Reshaping a minibinder against a Vibrio DUF3024 protein

The target, a DUF3024 domain-containing protein from Vibrio: MPFSKFEHARYNKMLNTFIEELRPPANIRHELDIEGELTNQTIEIRESIARWDRPTEKQYRSVAKITYVRTQQCWRLYWMRASGKWEKYDAFYHLEQALEAVRKDQYGCFWG

The starting binder, 74 residues long: MDEYAQFRKLIFKDGRAIFFRADIKKSGDKYTVRLKVYEWPKGAPIADLVLDKTVEVDTPEEVERLIRDVMAKY

A model of the two together, with the target as the first chain:
């Protein structure tokens, strides 16, 4: 069951607020930026980083995936392994908890 | 042989962020490592460049040690 338009707007607003809190200041966004996108029931968070030798070309790295599972009424959080596979991190009843786990990065999984 | 590698880490703690990057280019028998560290308080309009250093080393083990040593300072 996809999100209603109201659900999508609510979660998208929460996501955008979270992303704006983590984004670097404008003076370095050409080197590092952070993006979030809600598609269907899945949030994906990515870094963009410019190479030292090609500063106008951005490379994207997946940081986190957060998927709502309506039958379980929970948000499942995943991190990207070096292998290129999504790995389960945890599940949360509230989106705010999943986002806070990404911010804290207690085990160094998300941001490097 | 044109090899390029990148290491990066972003840390959010105590109301501020630290962004570490190392760009490594191998040319011949040497590794050129550019290290940058930025730091900014949450919500700041400008990130402070607190390190910008270029070092040449001979081995991958030296590259790893250089990165580890610099990160330990921040």
């Amino acid at each position: 069951m996809p999100f209603s338009k109201f659900e999508h707007a609510r979660y998208n607003k929460m996501l955008n607020t979270f992303i704006e809190e983590l984004r670097p200041p404008a003076n370095i966004r050409h080197e590092l930026d952070i993006e979030g996108e809600l598609t269907n029931q899945t949030i994906e968070i990515r870094e963009s980083i410019a190479r030292w030798d090609r500063p106008t070309e951005k490379q994207y790295r997946s940081v986190a995936k957060i998927t709502y599972v309506r039958t379980q009424q929970c948000w499942r959080l995943y991190w990207m392994r070096a292998s290129g596979k999504w790995e389960k991190y945890d599940a949360f009843y509230h989106l705010e908890q999943a986002l806070e786990a990404v911010r804290k990065d207690q085990y160094g999984c998300f941001w490097g | 042989m044109d090899e390029y590698a990148q290491f990066r880490k972003l840390i959010f703690k105590d109301g501020r962020a630290i962004f570490f990057r190392a760009d490594i280019k191998k040319s011949g028998d040497k590794y050129t490592v550019r290290l940058k560290v930025y730091e900014w308080p949450k919500g700041a309009p400008i990130a402070d460049l607190v390190l910008d250093k270029t070092v040449e080393v001979d081995t991958p083990e030296e590259v790893e040690r250089l990165i580890r040593d610099v990160m330990a300072k921040y």

The binder laid three strands and a loop across the site. There the target offered hydrophobic side chains (L22, L32, I49, W111), a loop bearing P24, P25 and I28, another bearing W52, and the acidic E31 and E47. All structures and outcomes here are unverified computed predictions, with nothing measured.

Each variant was compared with its parent, the best design so far. Substituted residues are the binder's, and the partners they touch are the target's.

1. R8->Q and L10->M changed the first strand, where R8 formed a salt bridge with E47 and L10 rested on L32 and W111. In predicted binding, this was a step backward. Q8 lost the bridge, and M10 traded side-chain contact with W111 for I34. Either loss could have been responsible.

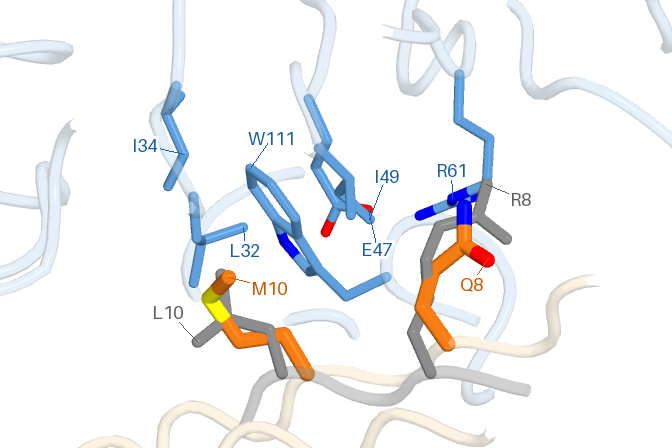
R8->Q and L10->M near the target's E47, L32 and W111, with old side chains gray, new ones orange and target residues blue. Here and below, any dashes link polar atoms that lie close in one sampled model; the description keeps to bonds found in a majority of the models.

2. F12->T replaced a ring lying against L22 and W111, while A44->T altered a loop residue grazing P25. Per the model, recognition was probably severely impaired. T12 found no steady partner, and the binder's L10 lost its contacts too, suggesting that the ring had braced its neighbor.

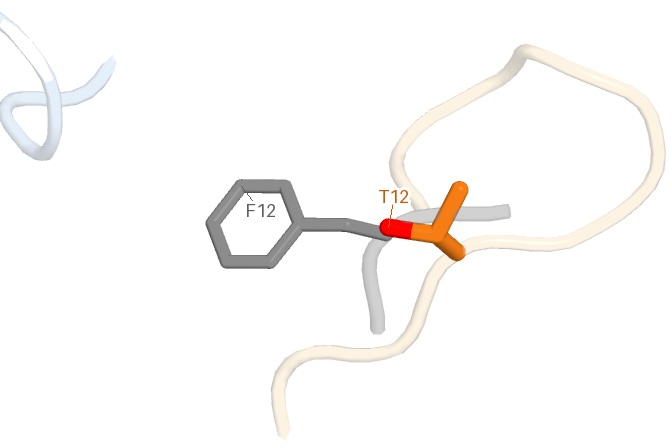
F12->T, with the old binder overlaid on the new pose and no target residue near enough to draw.

3. Next came Y4->H and R8->W. Y4 had touched R51, D53 and the W52 backbone, and R8 had paired with E47 beside R61. The pair helped predicted binding and became the parent. H4 met W52 and D53, while W8 hydrogen-bonded to E47 and covered I49, Q59, Y60 and R61. Broader packing and less repulsion from R61 may have contributed, as may new hydrogen bonds from the binder's Q6.

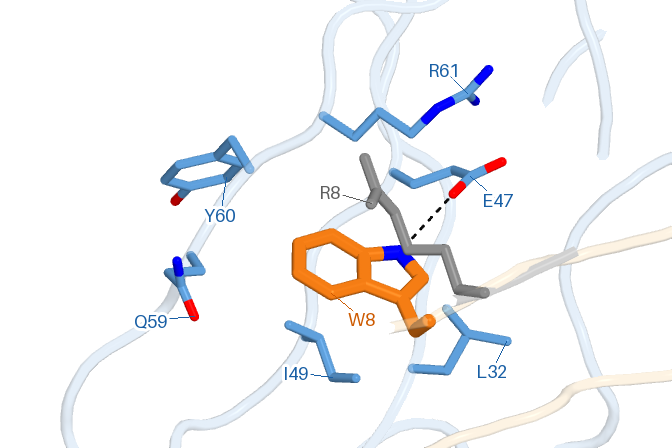
R8->W among the target's E47, I49, Q59, Y60 and R61.

4. K9->H, L10->Y, F12->E and A44->I came together. K9 had touched G112, L10 the cluster of L32, I34 and W111, F12 just W111, and A44 barely P25. The modelled changes seemed to strongly disfavor complex formation. H9 lost a hydrogen bond, Y10 only skimmed the target and E12 had no stable contact. Polar groups probably suited this greasy patch poorly.

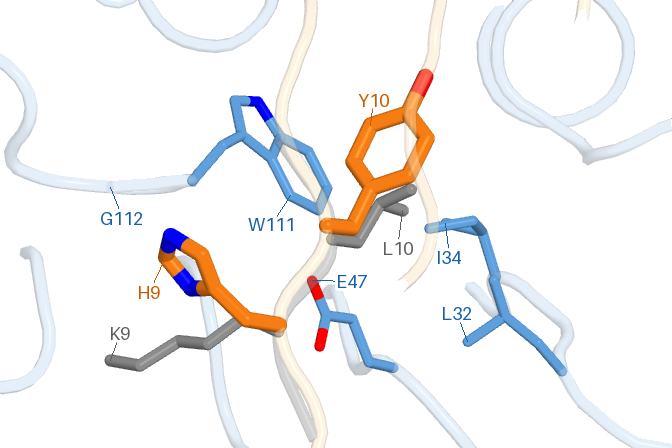
L10->Y and K9->H near the target's L32, I34, W111 and G112.

5. F12->Y and F19->Y added hydroxyls to rings that touched W111 and the L32/I49 pair, respectively. They appeared inconsequential for predicted binding. Y12 stayed against W111, and Y19 gained a hydrogen bond to E31, perhaps offset by reduced packing from the binder's L10.

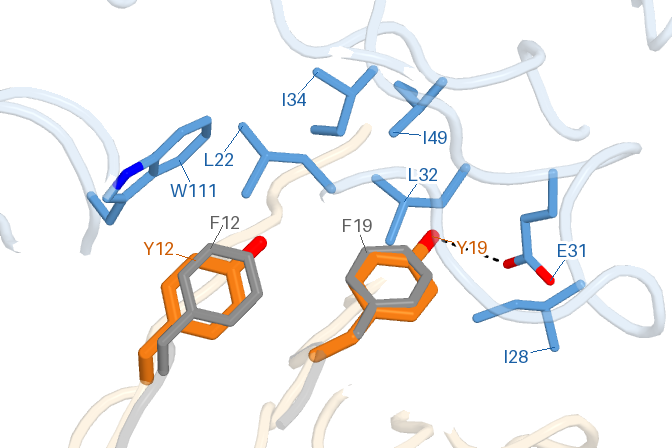
F19->Y and F12->Y beside the target's E31, L32 and W111.

6. D23->A trimmed a residue lying on W52, and K36->R changed a salt-bridge partner of E31. With both in place, the modelled binder plausibly bound about the same. A23 still reached W52 and R36 kept the bridge, so the essential chemistry seemed preserved.

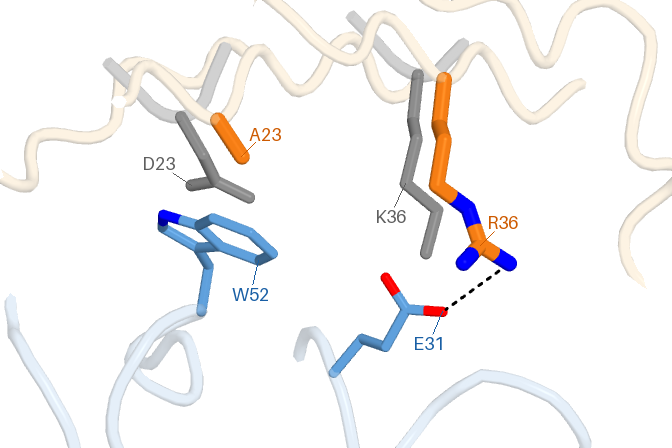
K36->R and D23->A with the target's E31 and W52.

7. D23->A, again at W52, was paired with I46->E, where isoleucine had brushed P25 and N27. Predicted binding showed neither gain nor loss. A23 retained its contact and E46 settled against N27, suggesting that this loop position could accept a charge.

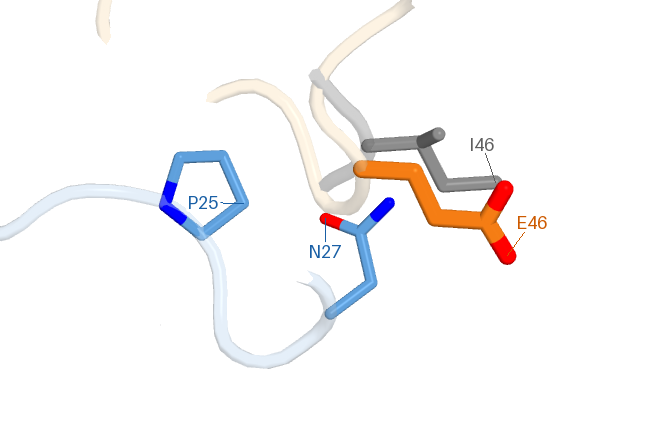
I46->E next to the target's P25 and N27.

8. This variant combined R21->K, R34->Q, K36->F and A44->L. R21 and K36 both formed salt bridges with E31, and R21 also hydrogen-bonded to the A50 backbone; R34 and A44 were marginal. The model suggested impaired recognition. K21 kept its bridge but lost the backbone bond, while Q34 and F36 engaged nothing steadily. The thinner polar network was a likely cause.

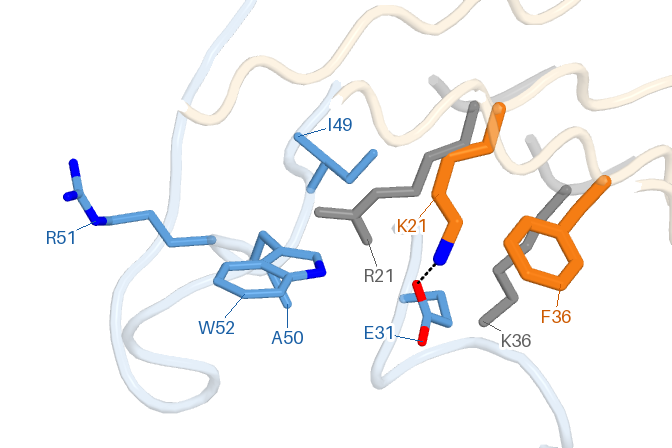
R21->K and K36->F near the target's E31, A50 and W52.

9. Consider F19->Y, R34->Q, A44->L and I46->K. F19 had leaned on L32 and I49, whereas the others barely met the target. The set hurt predicted binding. Y19 kept its packing and added E31, Q34 lost touch with W52, and the binder's H4 and W8 each shed a contact. These small shifts did not clearly explain the result.

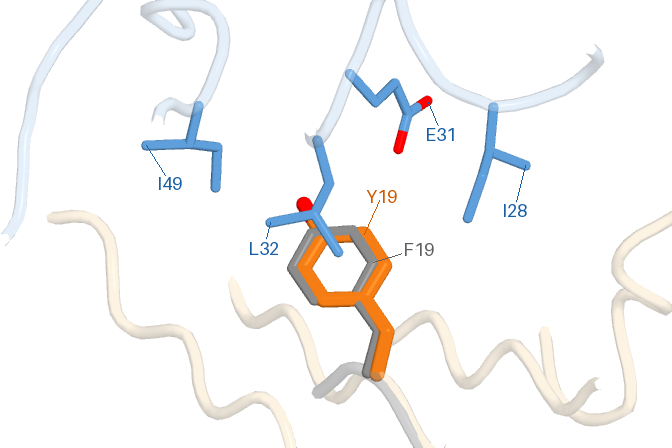
F19->Y beside the target's E31, L32 and I49.

10. Q6->L removed a hydrogen-bond partner of W52 and Q59, alongside K9->R, F12->Y and K36->R at contacts with G112, W111 and E31. Complex formation seemed unaffected in the model. The three conservative replacements kept their partners, though R9 lost a hydrogen bond. L6 moved against I49, perhaps compensating with hydrophobic contact.

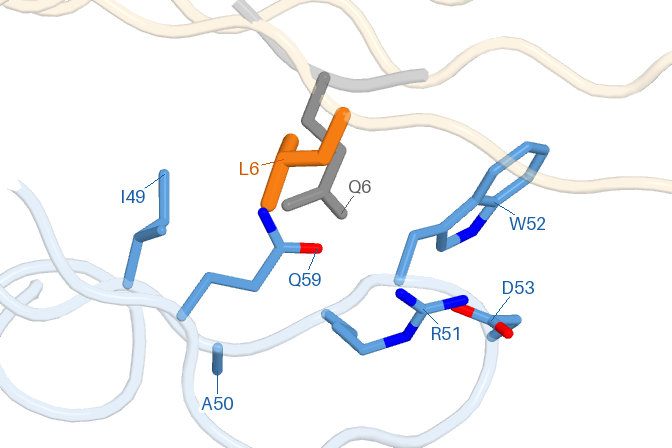
Q6->L near the target's I49, W52 and Q59.

11. F12->A and W40->V shrank two aromatics, one against W111 and the other spanning P24, P25 and I28. They appeared highly detrimental to predicted binding. A12 made no lasting contact and V40 reached only P25. Both were presumably too small, though their effects could not be separated.

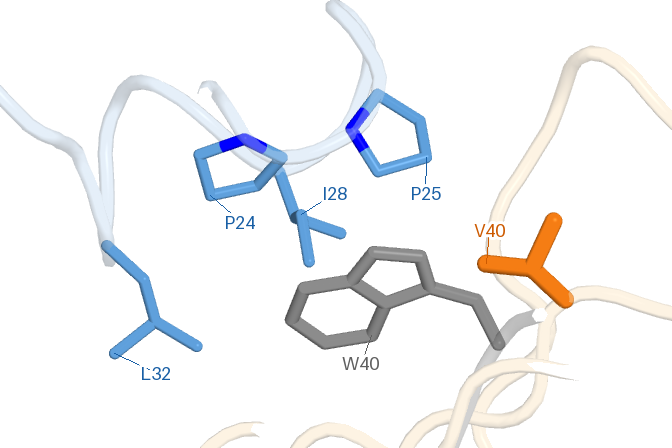
W40->V by the target's P24, P25 and I28.

12. H4->L, W8->N, K9->A and F19->Y altered contacts with W52 and D53, the surface around E47 and R61, G112, and L32 and I49, respectively. The resulting binder plausibly bound better in the model, and all four were carried forward. L4 kept both partners, N8 touched only I49, A9 stayed on G112 and Y19 on L32. The binder's Q6 gained a hydrogen bond to the A50 backbone, but with so much packing lost, the contacts did not explain the gain.

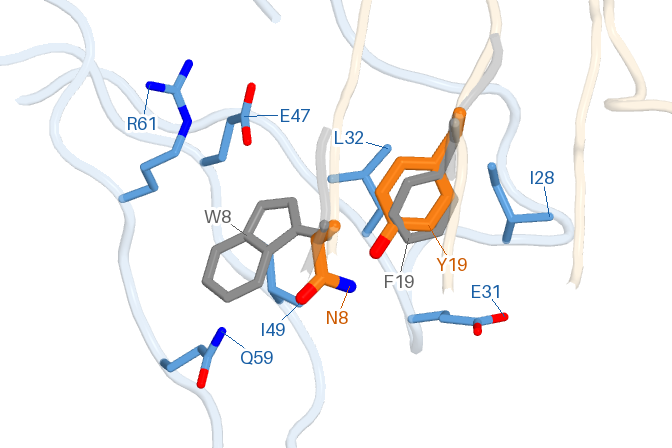
W8->N and F19->Y near the target's L32, E47, I49 and R61.

13. L10->N, Y19->M, Y38->L and P45->A followed. L10 and Y19 shared L32, Y38 lay on I28 and hydrogen-bonded to E31, and P45 skimmed the loop around A26. For predicted binding, this was a large step backward. No reliable bound arrangement emerged, possibly because several hydrophobic contacts were disturbed at once.

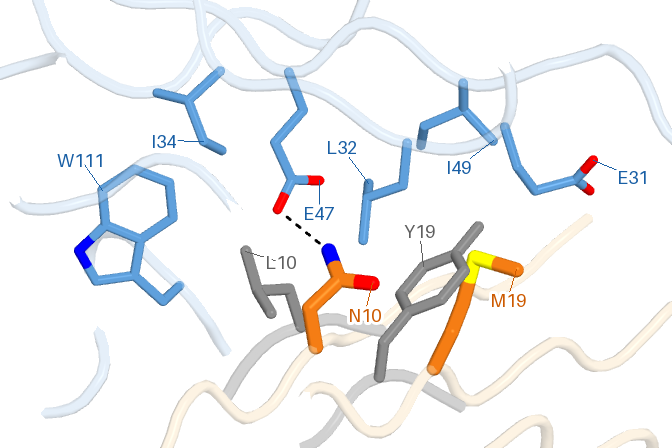
L10->N and Y19->M with the target's L32, I34 and W111.

14. R21->E, K36->M and Y38->T replaced three partners of E31, while D23->G removed a side chain touching W52. Per the model, recognition probably suffered. E21 put a negative charge beside E31, M36 turned to W52, G23 barely reached it, and T38 kept only I28. Leaving E31 without its partners was the likely cost.

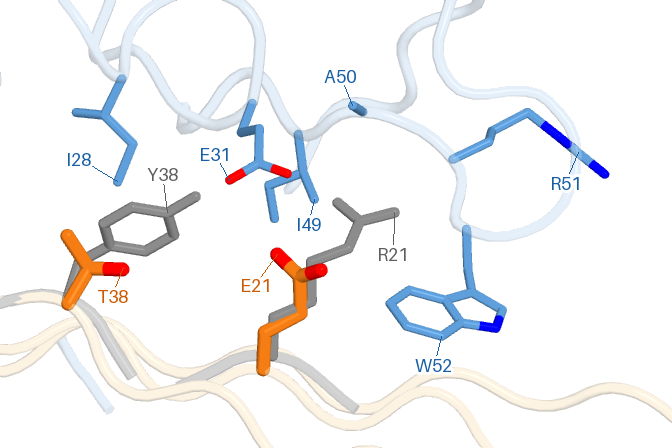
R21->E and Y38->T around the target's I28, E31 and W52.

15. Take L4->K, A9->E, R21->E and K36->V. L4 had touched W52 and D53, A9 had touched G112, and the other two had paired with E31. They badly hurt predicted binding. The binder shifted, and none of the new residues held a steady contact. Losing both salt bridges may have helped dislodge it.

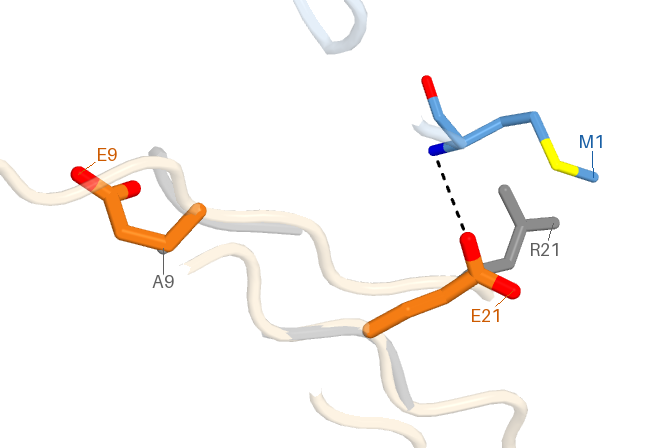
R21->E and A9->E with the target's M1, the old binder overlaid on the new pose.

16. F12->M and W40->V replaced the rings on L22 and W111 and on P24, P25 and I28. In the model, this seemed to strongly disfavor the complex. V40 again kept only P25, and M12 found no stable partner, hinting that hydrophobicity alone could not stand in for a ring.

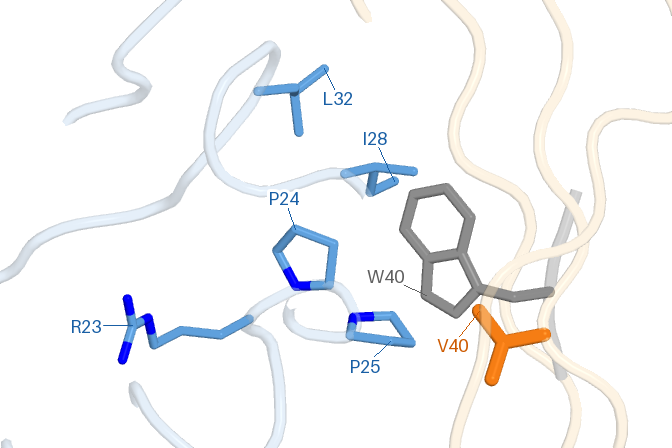
W40->V alongside the target's P24, P25 and I28.

17. D23->A, at W52, accompanied Y38->A, at I28 and E31. The pair appeared very damaging to predicted binding. A23 still touched W52, but A38 scarcely reached I28 and lost E31. Since D23->A had been tolerated twice in the previous parent, the missing tyrosine was the likelier cause.

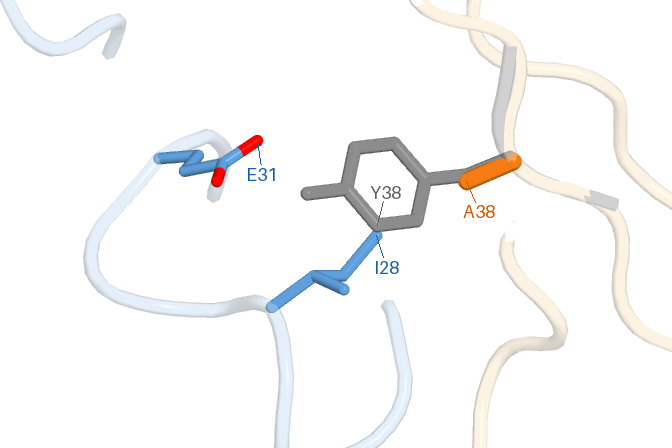
Y38->A opposite the target's I28 and E31.

18. L10->F and F12->L changed the pair on W111, while W40->F and A47->V changed the pair on P25 and I28. The modelled binder plausibly bound far worse. It had no dependable placement on the target. All four replacements were hydrophobic, so shape probably mattered too.

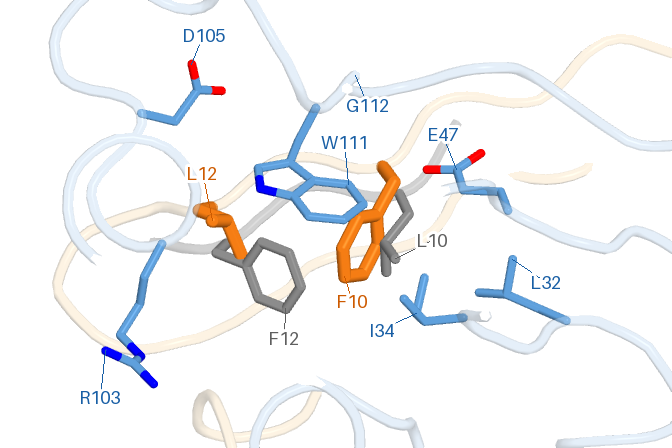
L10->F and F12->L near the target's L32, I34 and W111.

19. A5->Q and K25->S changed residues grazing W52, while L10->M and F12->N changed those on the hydrophobic patch around W111. In predicted binding, this was a major setback. M10 made only glancing contacts, the other three none that lasted, and the binder's Q6 lost its hydrogen bonds to the target backbone. The first strand had probably loosened.

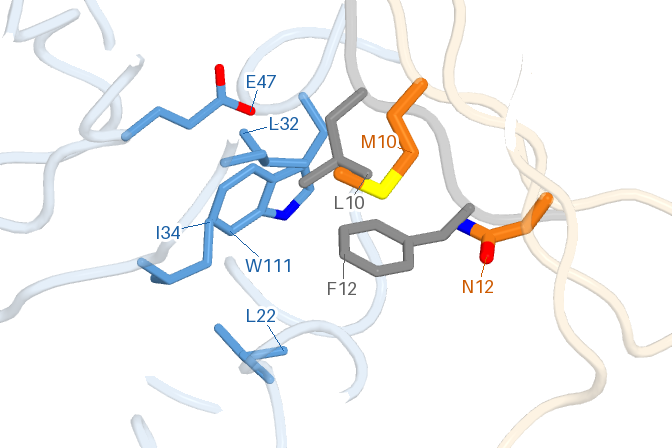
L10->M and F12->N near the target's L22, L32 and W111.

The best design overall was variant 12, with a confidently modelled interface and far better predicted binding than the start. Its net changes were Y4->L, R8->N, K9->A and F19->Y.

Its sequence: MDELAQFNALIFKDGRAIYFRADIKKSGDKYTVRLKVYEWPKGAPIADLVLDKTVEVDTPEEVERLIRDVMAKY

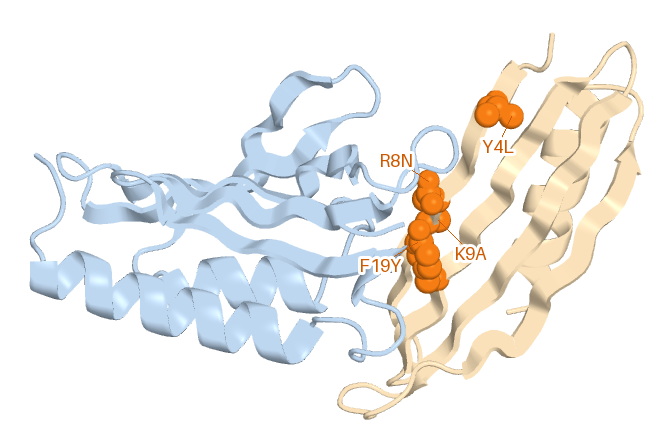
The final complex, with the target pale blue, the binder pale orange and side chains that differ from the start as orange spheres.

Substitutions always came in groups, so single-position lessons remain inferences. For the target's L22, L32, I34 and W111, the predictions favored leucine at binder position 10 and an aromatic at 12, either F or Y. They favored W40 across the target's P24, P25 and I28, and Y38 against its I28 and E31. That glutamate was best served by R21, which also reached the target's A50 backbone, and by K or R at binder position 36.

Binder positions 4, 6, 8, 9 and 23 allowed more variety, and the salt bridge to the target's E47 was dispensable. The predictions argued against shrinking the aromatics at 12, 38 and 40, replacing L10, or facing the target's E31 with another acid.